# Editing a minibinder against baculoviral IAP repeat-containing protein 5.2-like

The target, from the mite Dermatophagoides, possibly one domain of the protein: MCHNNVTIFLKAKTNFLDQRINTMSSSDNNNNNDENDNRMYSENNRLKSFTNWPHNSENISKKEMAKHGFYQLHGHDNNDDLVRCVFCDIHMSGWQSKDDPNVEHQKASPDCLFAKLQKSQMDLTLEEFMTIIYEKNNIKIKRYRETIRENLSENIEKLLAVVEKV

The starting binder, 69 residues with three helices: MTLEEIKGFTLGEVVDFLREAFDSQLKRFLEDNENLSDEELKQLYKDYNEAFRESVDDLIEEFASFVNE

In silico complex, binder last:
């Protein structure tokens, strides 16, 4: 009986938080809420994604990877160390025990604002956190444009090789 | 409090404010329920910590969702 009252109290607490969030937002929908995308903004949820993580080195422990914005992706055959950054969507694998996650992150995704700031997520201001999320789409568009440019360059090279044979 | 009023706080500071609100309400609950057993207290603190952790995760997700509006 007392235990049931405690449970009811704790469930009501989540409604208290929801009310405060609603006064800060003009919308209550989650239409753009991708389950993979939104849940992984929590460092704790990123840490939970690391199951059967194959690395024991302190540099690339599951704690360090989660701290650096990474969460583990599953369902890949022989590549059990595939991760994605929630802040820029870069995919990375093939980790070595002496790697610095931030250095490798910036090499692979030079436009990732989270990697550039080199701050713990909890040390970000709310403004910085929201700015990083705003710019995520710009990073994805830039990568798409670079892919298109590379494909065009390859097709031009193929065409030139054919012309030279004639 | 508006978004403009809190945007300069760190995520850690906002989480600390949430913790203070949680602790205040837990204190009020304990004052109203003085006859809890040791086992009931142990379970209460376990449930409290789980609820707080979930609320932090929800808060972070809500801030991210607000940006995508």
């Amino acid at each position: 009986m007392c235990h049931n009252n405690v449970t009811i109290f704790l469930k009501a607490k989540t409604n208290f938080l929801d009310q405060r969030i609603n006064t800060m937002s003009s919308s209550d929908n989650n239409n753009n809420n991708d389950e993979n995308d939104n849940r992984m903004y929590s460092e704790n949820n990123r840490l939970k994604s690391f199951t059967n993580w194959p690395h024991n080195s302190e540099n690339i422990s599951k704690k360090e990877m989660a701290k650096h914005g990474f969460y583990q992706l599953h369902g890949h055959d022989n590549n059990d160390d595939l991760v994605r950054c929630v802040f820029c969507d870069i995919h990375m694998s093939g980790w070595q025990s002496k790697d610095d996650p931030n250095v490798e992150h910036q090499k692979a995704s030079p436009d990732c604002l989270f990697a550039k700031l080199q701050k713990s997520q909890m040390d970000l201001t709310l403004e910085e956190f929201m700015t990083i999320i705003y710019e995520k789409n710009n990073i994805k568009i830039k990568r798409y444009r670079e892919t298109i440019r590379e494909n065009l360059s390859e097709n031009i090279e193929k065409l030139l090789a054919v012309v030279e044979k004639v | 409090m508006t978004l403009e009023e809190i945007k300069g706080f760190t995520l850690g500071e906002v989480v600390d404010f949430l913790r203070e609100a949680f602790d205040s309400q837990l204190k009020r609950f304990l004052e109203d329920n003085e006859n809890l057993s040791d086992e009931e207290l142990k379970q209460l603190y376990k449930d409290y910590n789980e609820a707080f952790r979930e609320s932090v995760d929800d808060l972070i997700e809500e801030f991210a969702s607000f940006v995508n509006e």

Binder residues 7–12 lie along target residues 121–127, pairing backbone to backbone, while binder L11 packs against target Q121, M122 and F129. The binder's third helix meets polar target residues such as S42 and N44, then a largely hydrophobic patch of Y41, L126, F129, M130, I133 and Y134.

Every structure and binding outcome here is computed, not measured. Each round edits the parent sequence, the best binder so far.

## Round 1: L11A, L36A, L44Y

Problem: Are L11A, L36A and L44Y predicted to weaken binding?

Solution: Yes, greatly, and no reliable pose emerges. Binder L36 and L44 had no steady target contacts, so shrinking L11, which starts helix 2, is the likeliest cause, though it is not isolated here.

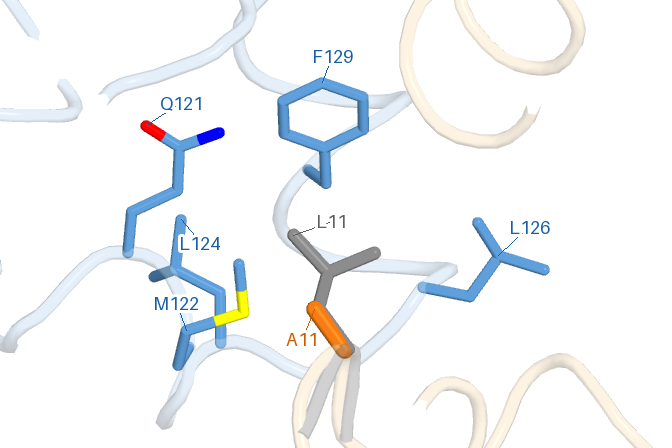
L11A near target Q121, M122 and F129, with the old side chain gray, the new one orange and target residues blue. These views use one predicted model apiece and draw its polar contacts as dashes; the discussion ignores those that don't recur across predictions.

## Round 2: L11R

Problem: What is the predicted binding outcome of L11R?

Solution: A large reduction, with no dependable pose. Arginine probably cannot settle its charge against target M122 and F129, where leucine packed.

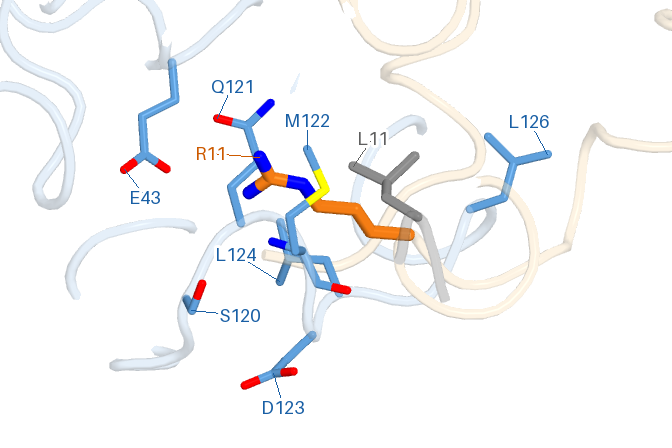
L11R near target Q121, M122 and L124.

## Round 3: F29L, D57L, D58L

Problem: Would F29L, D57L and D58L tighten or loosen the modelled grip?

Solution: Loosen it greatly, leaving the pose uncertain. Of the three, only binder D57 in helix 3 had a steady contact, hydrogen bonding to target S42. Leucine cannot do that, but the other edits may share the blame.

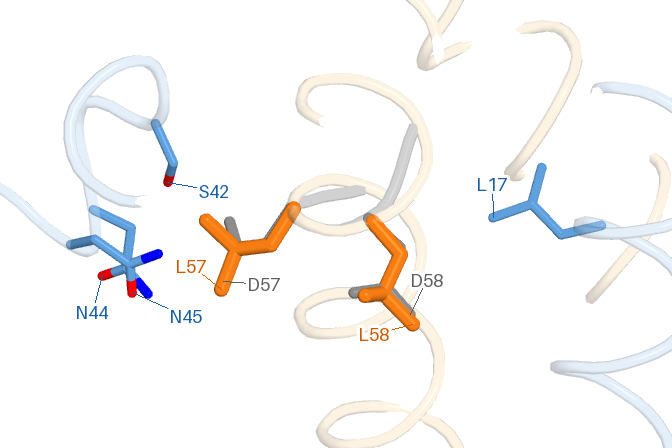
D57L and D58L near target S42, N44 and N45.

## Round 4: A64V

Problem: Would A64V be worth keeping for predicted binding?

Solution: Not especially; binding barely changes. In helix 3, alanine packed against target Y41. Valine also reaches F129 and I133 in a shifted pose, but the extra contacts bring no advantage.

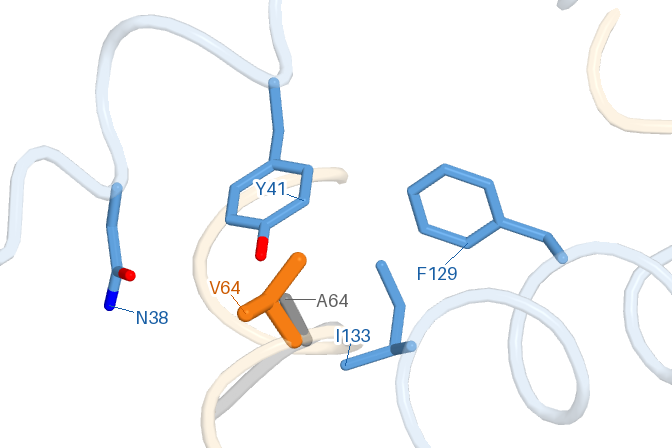
A64V near target Y41, F129 and I133.

## Round 5: R53F

Problem: Does R53F weaken predicted binding?

Solution: No, it looks unaffected. The helix 3 arginine rested against target N44, whereas phenylalanine finds no steady partner and the pose shifts. That contact seems dispensable.

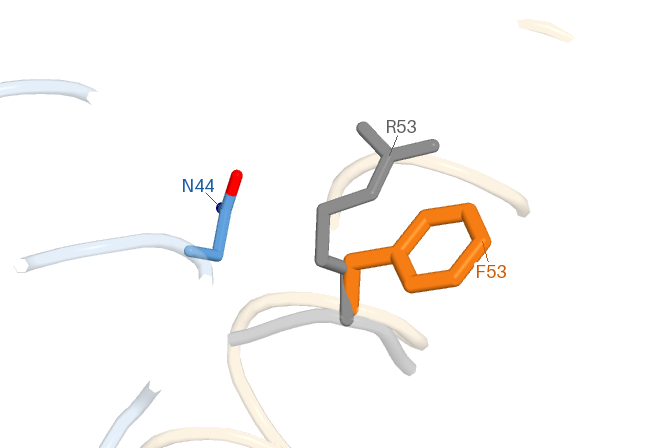
R53F near target N44.

## Round 6: L44F

Problem: What does L44F do to computed binding?

Solution: No meaningful shift. Leucine in helix 3 had no steady contact. The larger ring reaches target V6, and binder F22 picks up target T14, apparently to little effect.

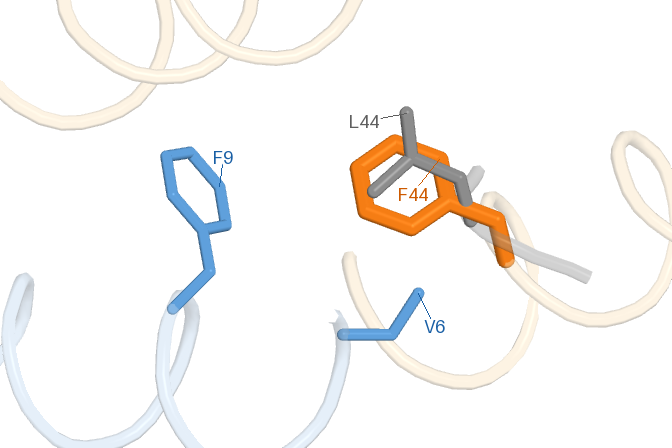
L44F near target V6 and F9.

## Round 7: E40D

Problem: Would E40D tighten or loosen the predicted grip?

Solution: Neither, likely. This helix 3 edit keeps the charge, and neither acid steadily touches the target. The pose shifts, and binder F22 again gains target T14.

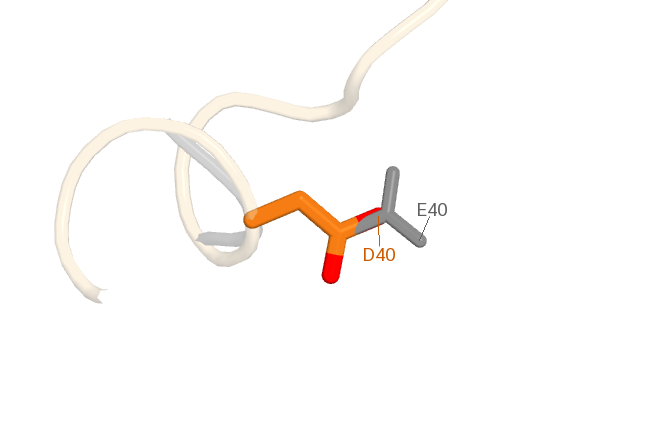
E40D, with no target residue close enough to draw.

## Round 8: F66L

Problem: Is F66L worth adopting for modelled binding?

Solution: Not especially; little changes. Phenylalanine, late in helix 3, only grazed target M130. Leucine grazes M130 and R20 in a shifted pose, so the ring seems unnecessary.

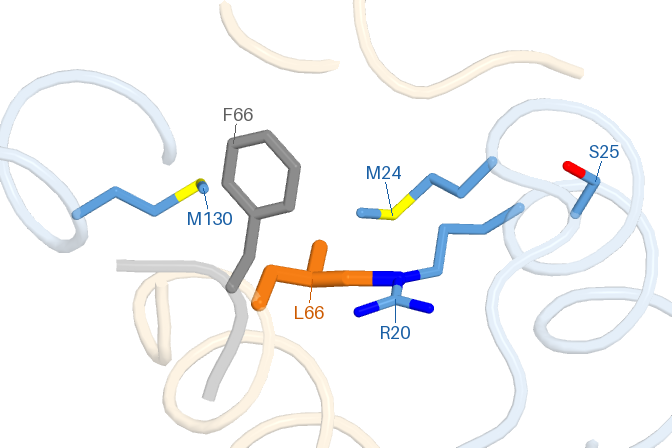
F66L near target R20 and M130.

## Round 9: I6L

Problem: Is I6L expected to weaken binding?

Solution: No, it strengthens it, and the edit joins the parent sequence. Both isomers pack from helix 1 against target L126. The pose shifts, adding packing of binder K7 on target L126 and binder F22 on target T14. Leucine branches farther from the backbone, which may seat the helix better.

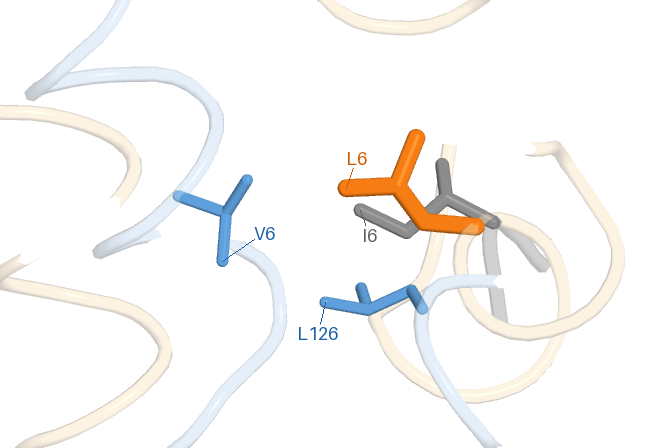
I6L near target V6 and L126.

## Round 10: L18I

Problem: What is the computed outcome of L18I?

Solution: A reduction in binding. Leucine in helix 2 brushed target L10 and K13. Isoleucine packs against target L10, but binder K7 loses its packing on target L126. Branching near the backbone may disturb this helix.

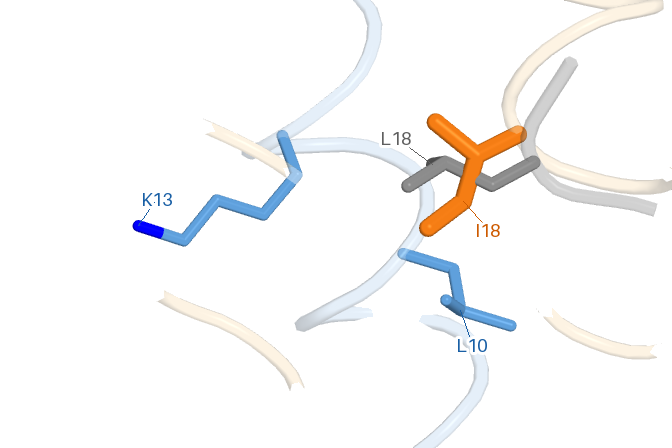
L18I near target L10 and K13.

## Round 11: E50L

Problem: Would E50L tighten or loosen the modelled grip?

Solution: Neither, likely. Leucine gives up this helix 3 glutamate's salt bridge to target R20, and binder R53 leaves target N44. Exposed charge pairs often contribute little, which may explain the tolerance.

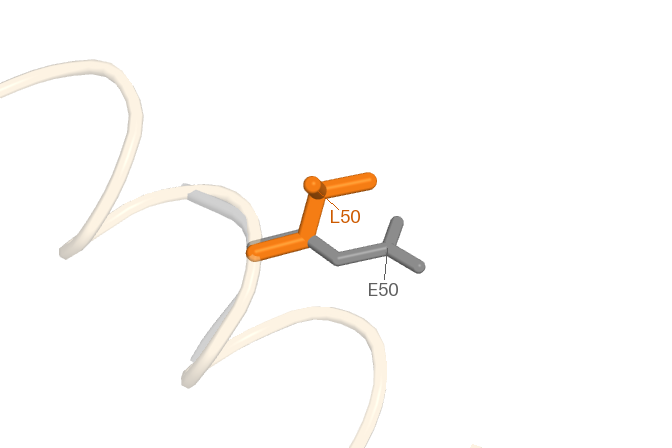
E50L, with no target residue close enough to draw.

## Round 12: Q25L, F63Y, F66M

Problem: Would Q25L, F63Y and F66M be worth keeping for predicted binding?

Solution: No, binding declines. Binder Q25 in helix 2 hydrogen bonded to the backbone of target T14, which leucine cannot do. Binder Y63 still packs against target L126 and F129, but brings a hydroxyl to a greasy surface, while binder M66 still only skims target M130. As the pose shifts, binder L6 and K7 lose packing on target L126, and binder L59 leaves target F9. No single edit can be blamed.

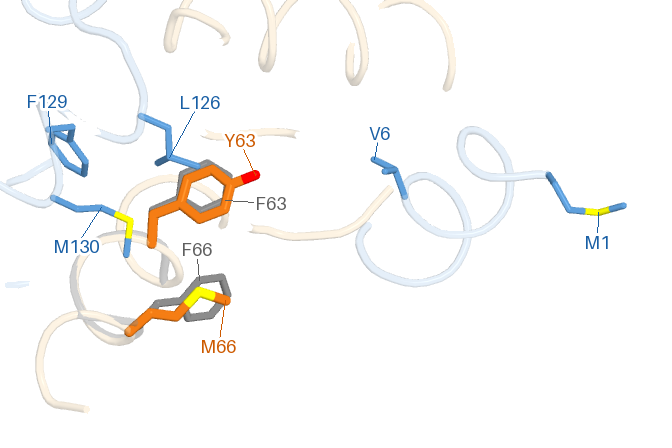
F63Y and F66M near target L126, F129 and M130.

## Round 13: L11V

Problem: Does L11V weaken predicted binding?

Solution: Yes, greatly. Valine keeps target M122, F129 and the backbone hydrogen bond to L124, but loses Q121 and L126. The pose shifts, and binder K7 stops packing on target L126. Together with rounds 1 and 2, this suggests the position needs both leucine's reach and its hydrophobicity.

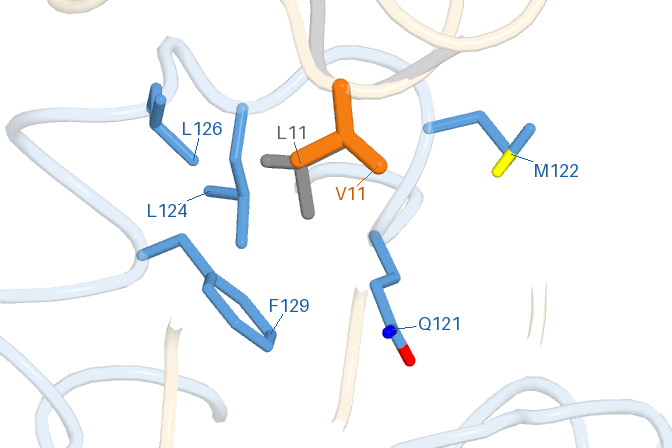
L11V near target Q121, M122, L126 and F129.

## Round 14: F17M, L59M, V67A

Problem: What is the predicted binding outcome of F17M, L59M and V67A?

Solution: An improvement, and all three enter the parent sequence. Binder position 17 has no steady contact before or after. In helix 3, M59 gives up target F9, while A67 keeps target M130 and I133 but loses Y134. The pose shifts, and binder R53 leaves target N44. These losses do not explain the gain, and no edit can be credited alone.

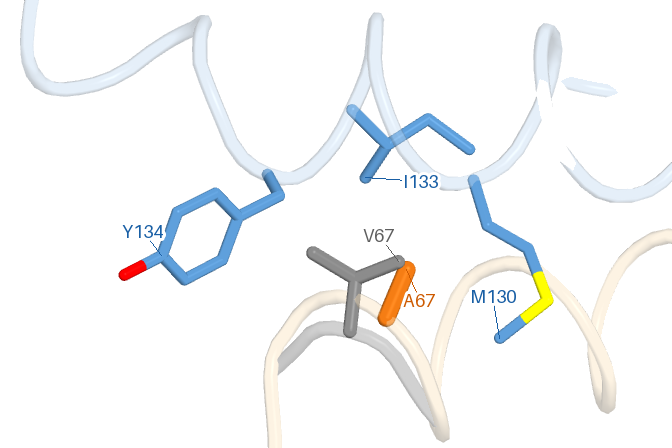
V67A near target M130, I133 and Y134.

## Round 15: M1P

Problem: Would M1P tighten or loosen the computed grip?

Solution: Neither, likely. The terminal methionine had no steady contact, and proline merely brushes target Q19 and R20. In the shifted pose, binder V14, F22 and Q25 gain target F16, F9 and A12 respectively, while binder L6 leaves target L126.

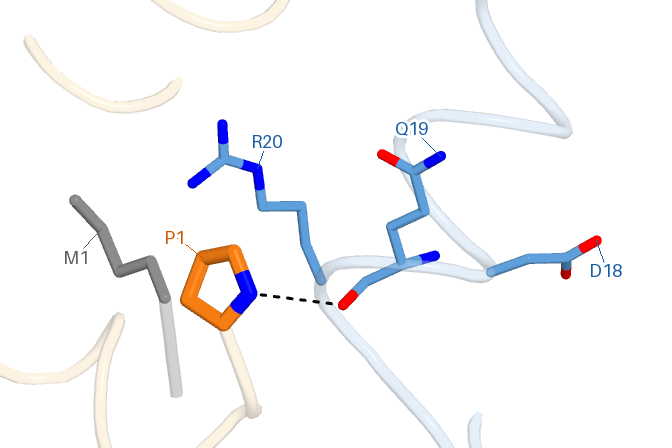
M1P near target D18, Q19 and R20.

## Round 16: G8P

Problem: Is G8P worth keeping for predicted binding?

Solution: Yes, binding improves, and the edit stays. Both residues only graze target T125, and binder L6 loses target L126, so contacts do not explain the gain. Proline may stiffen this loop, holding binder K7 and F9 ready for backbone pairing.

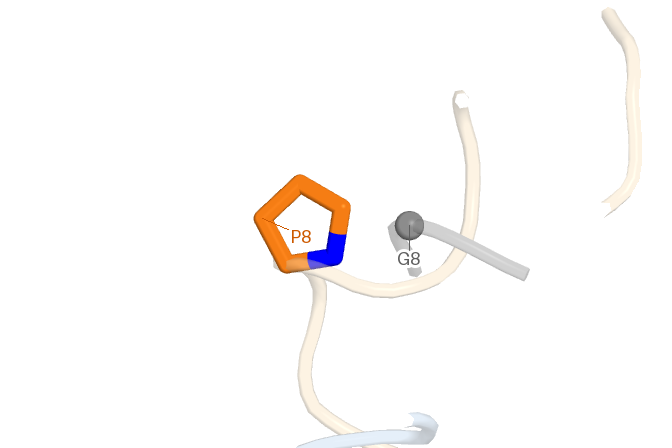
G8P, with no target residue close enough to draw.

## The final design

The best design carries I6L, G8P, F17M, L59M and V67A. It is predicted to bind far better than the start, with a confidently modelled interface.

Its sequence: MTLEELKPFTLGEVVDMLREAFDSQLKRFLEDNENLSDEELKQLYKDYNEAFRESVDDMIEEFASFANE

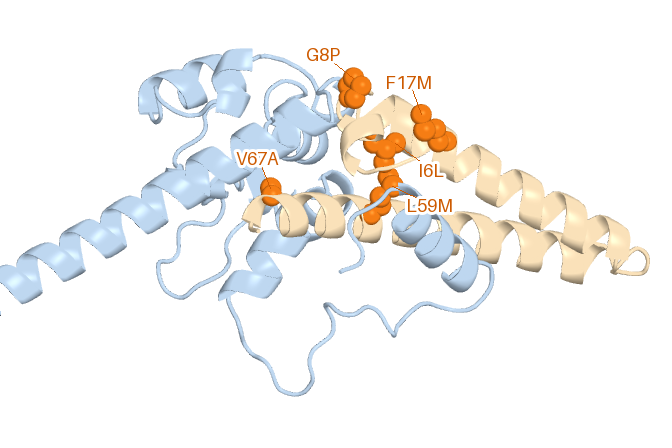
The final complex, with the target pale blue, the binder pale orange and the changed side chains as orange spheres.

## What this target wants

The predictions favor backbone pairing of binder residues 7, 9, 11 and 12 with target M122, L124, L126 and E127, with leucine at binder 6 and proline at 8. The clearest preference is leucine at binder 11, against target Q121, M122, L126 and F129.

In helix 3, the favored design sets hydrophobic I60 and F63 and small A64 and A67 against target Y41, L126, F129, M130 and I133. Polar binder D57 and E61 hydrogen bond to target S42, N44 and N45, though neither was tested alone.

The predictions argue against shortening or charging binder 11 and against isoleucine at 18. More tentatively, they discourage replacing polar D57 or Q25 with leucine. Extra bulk at binder 44 or 64 adds contacts without improving predicted binding.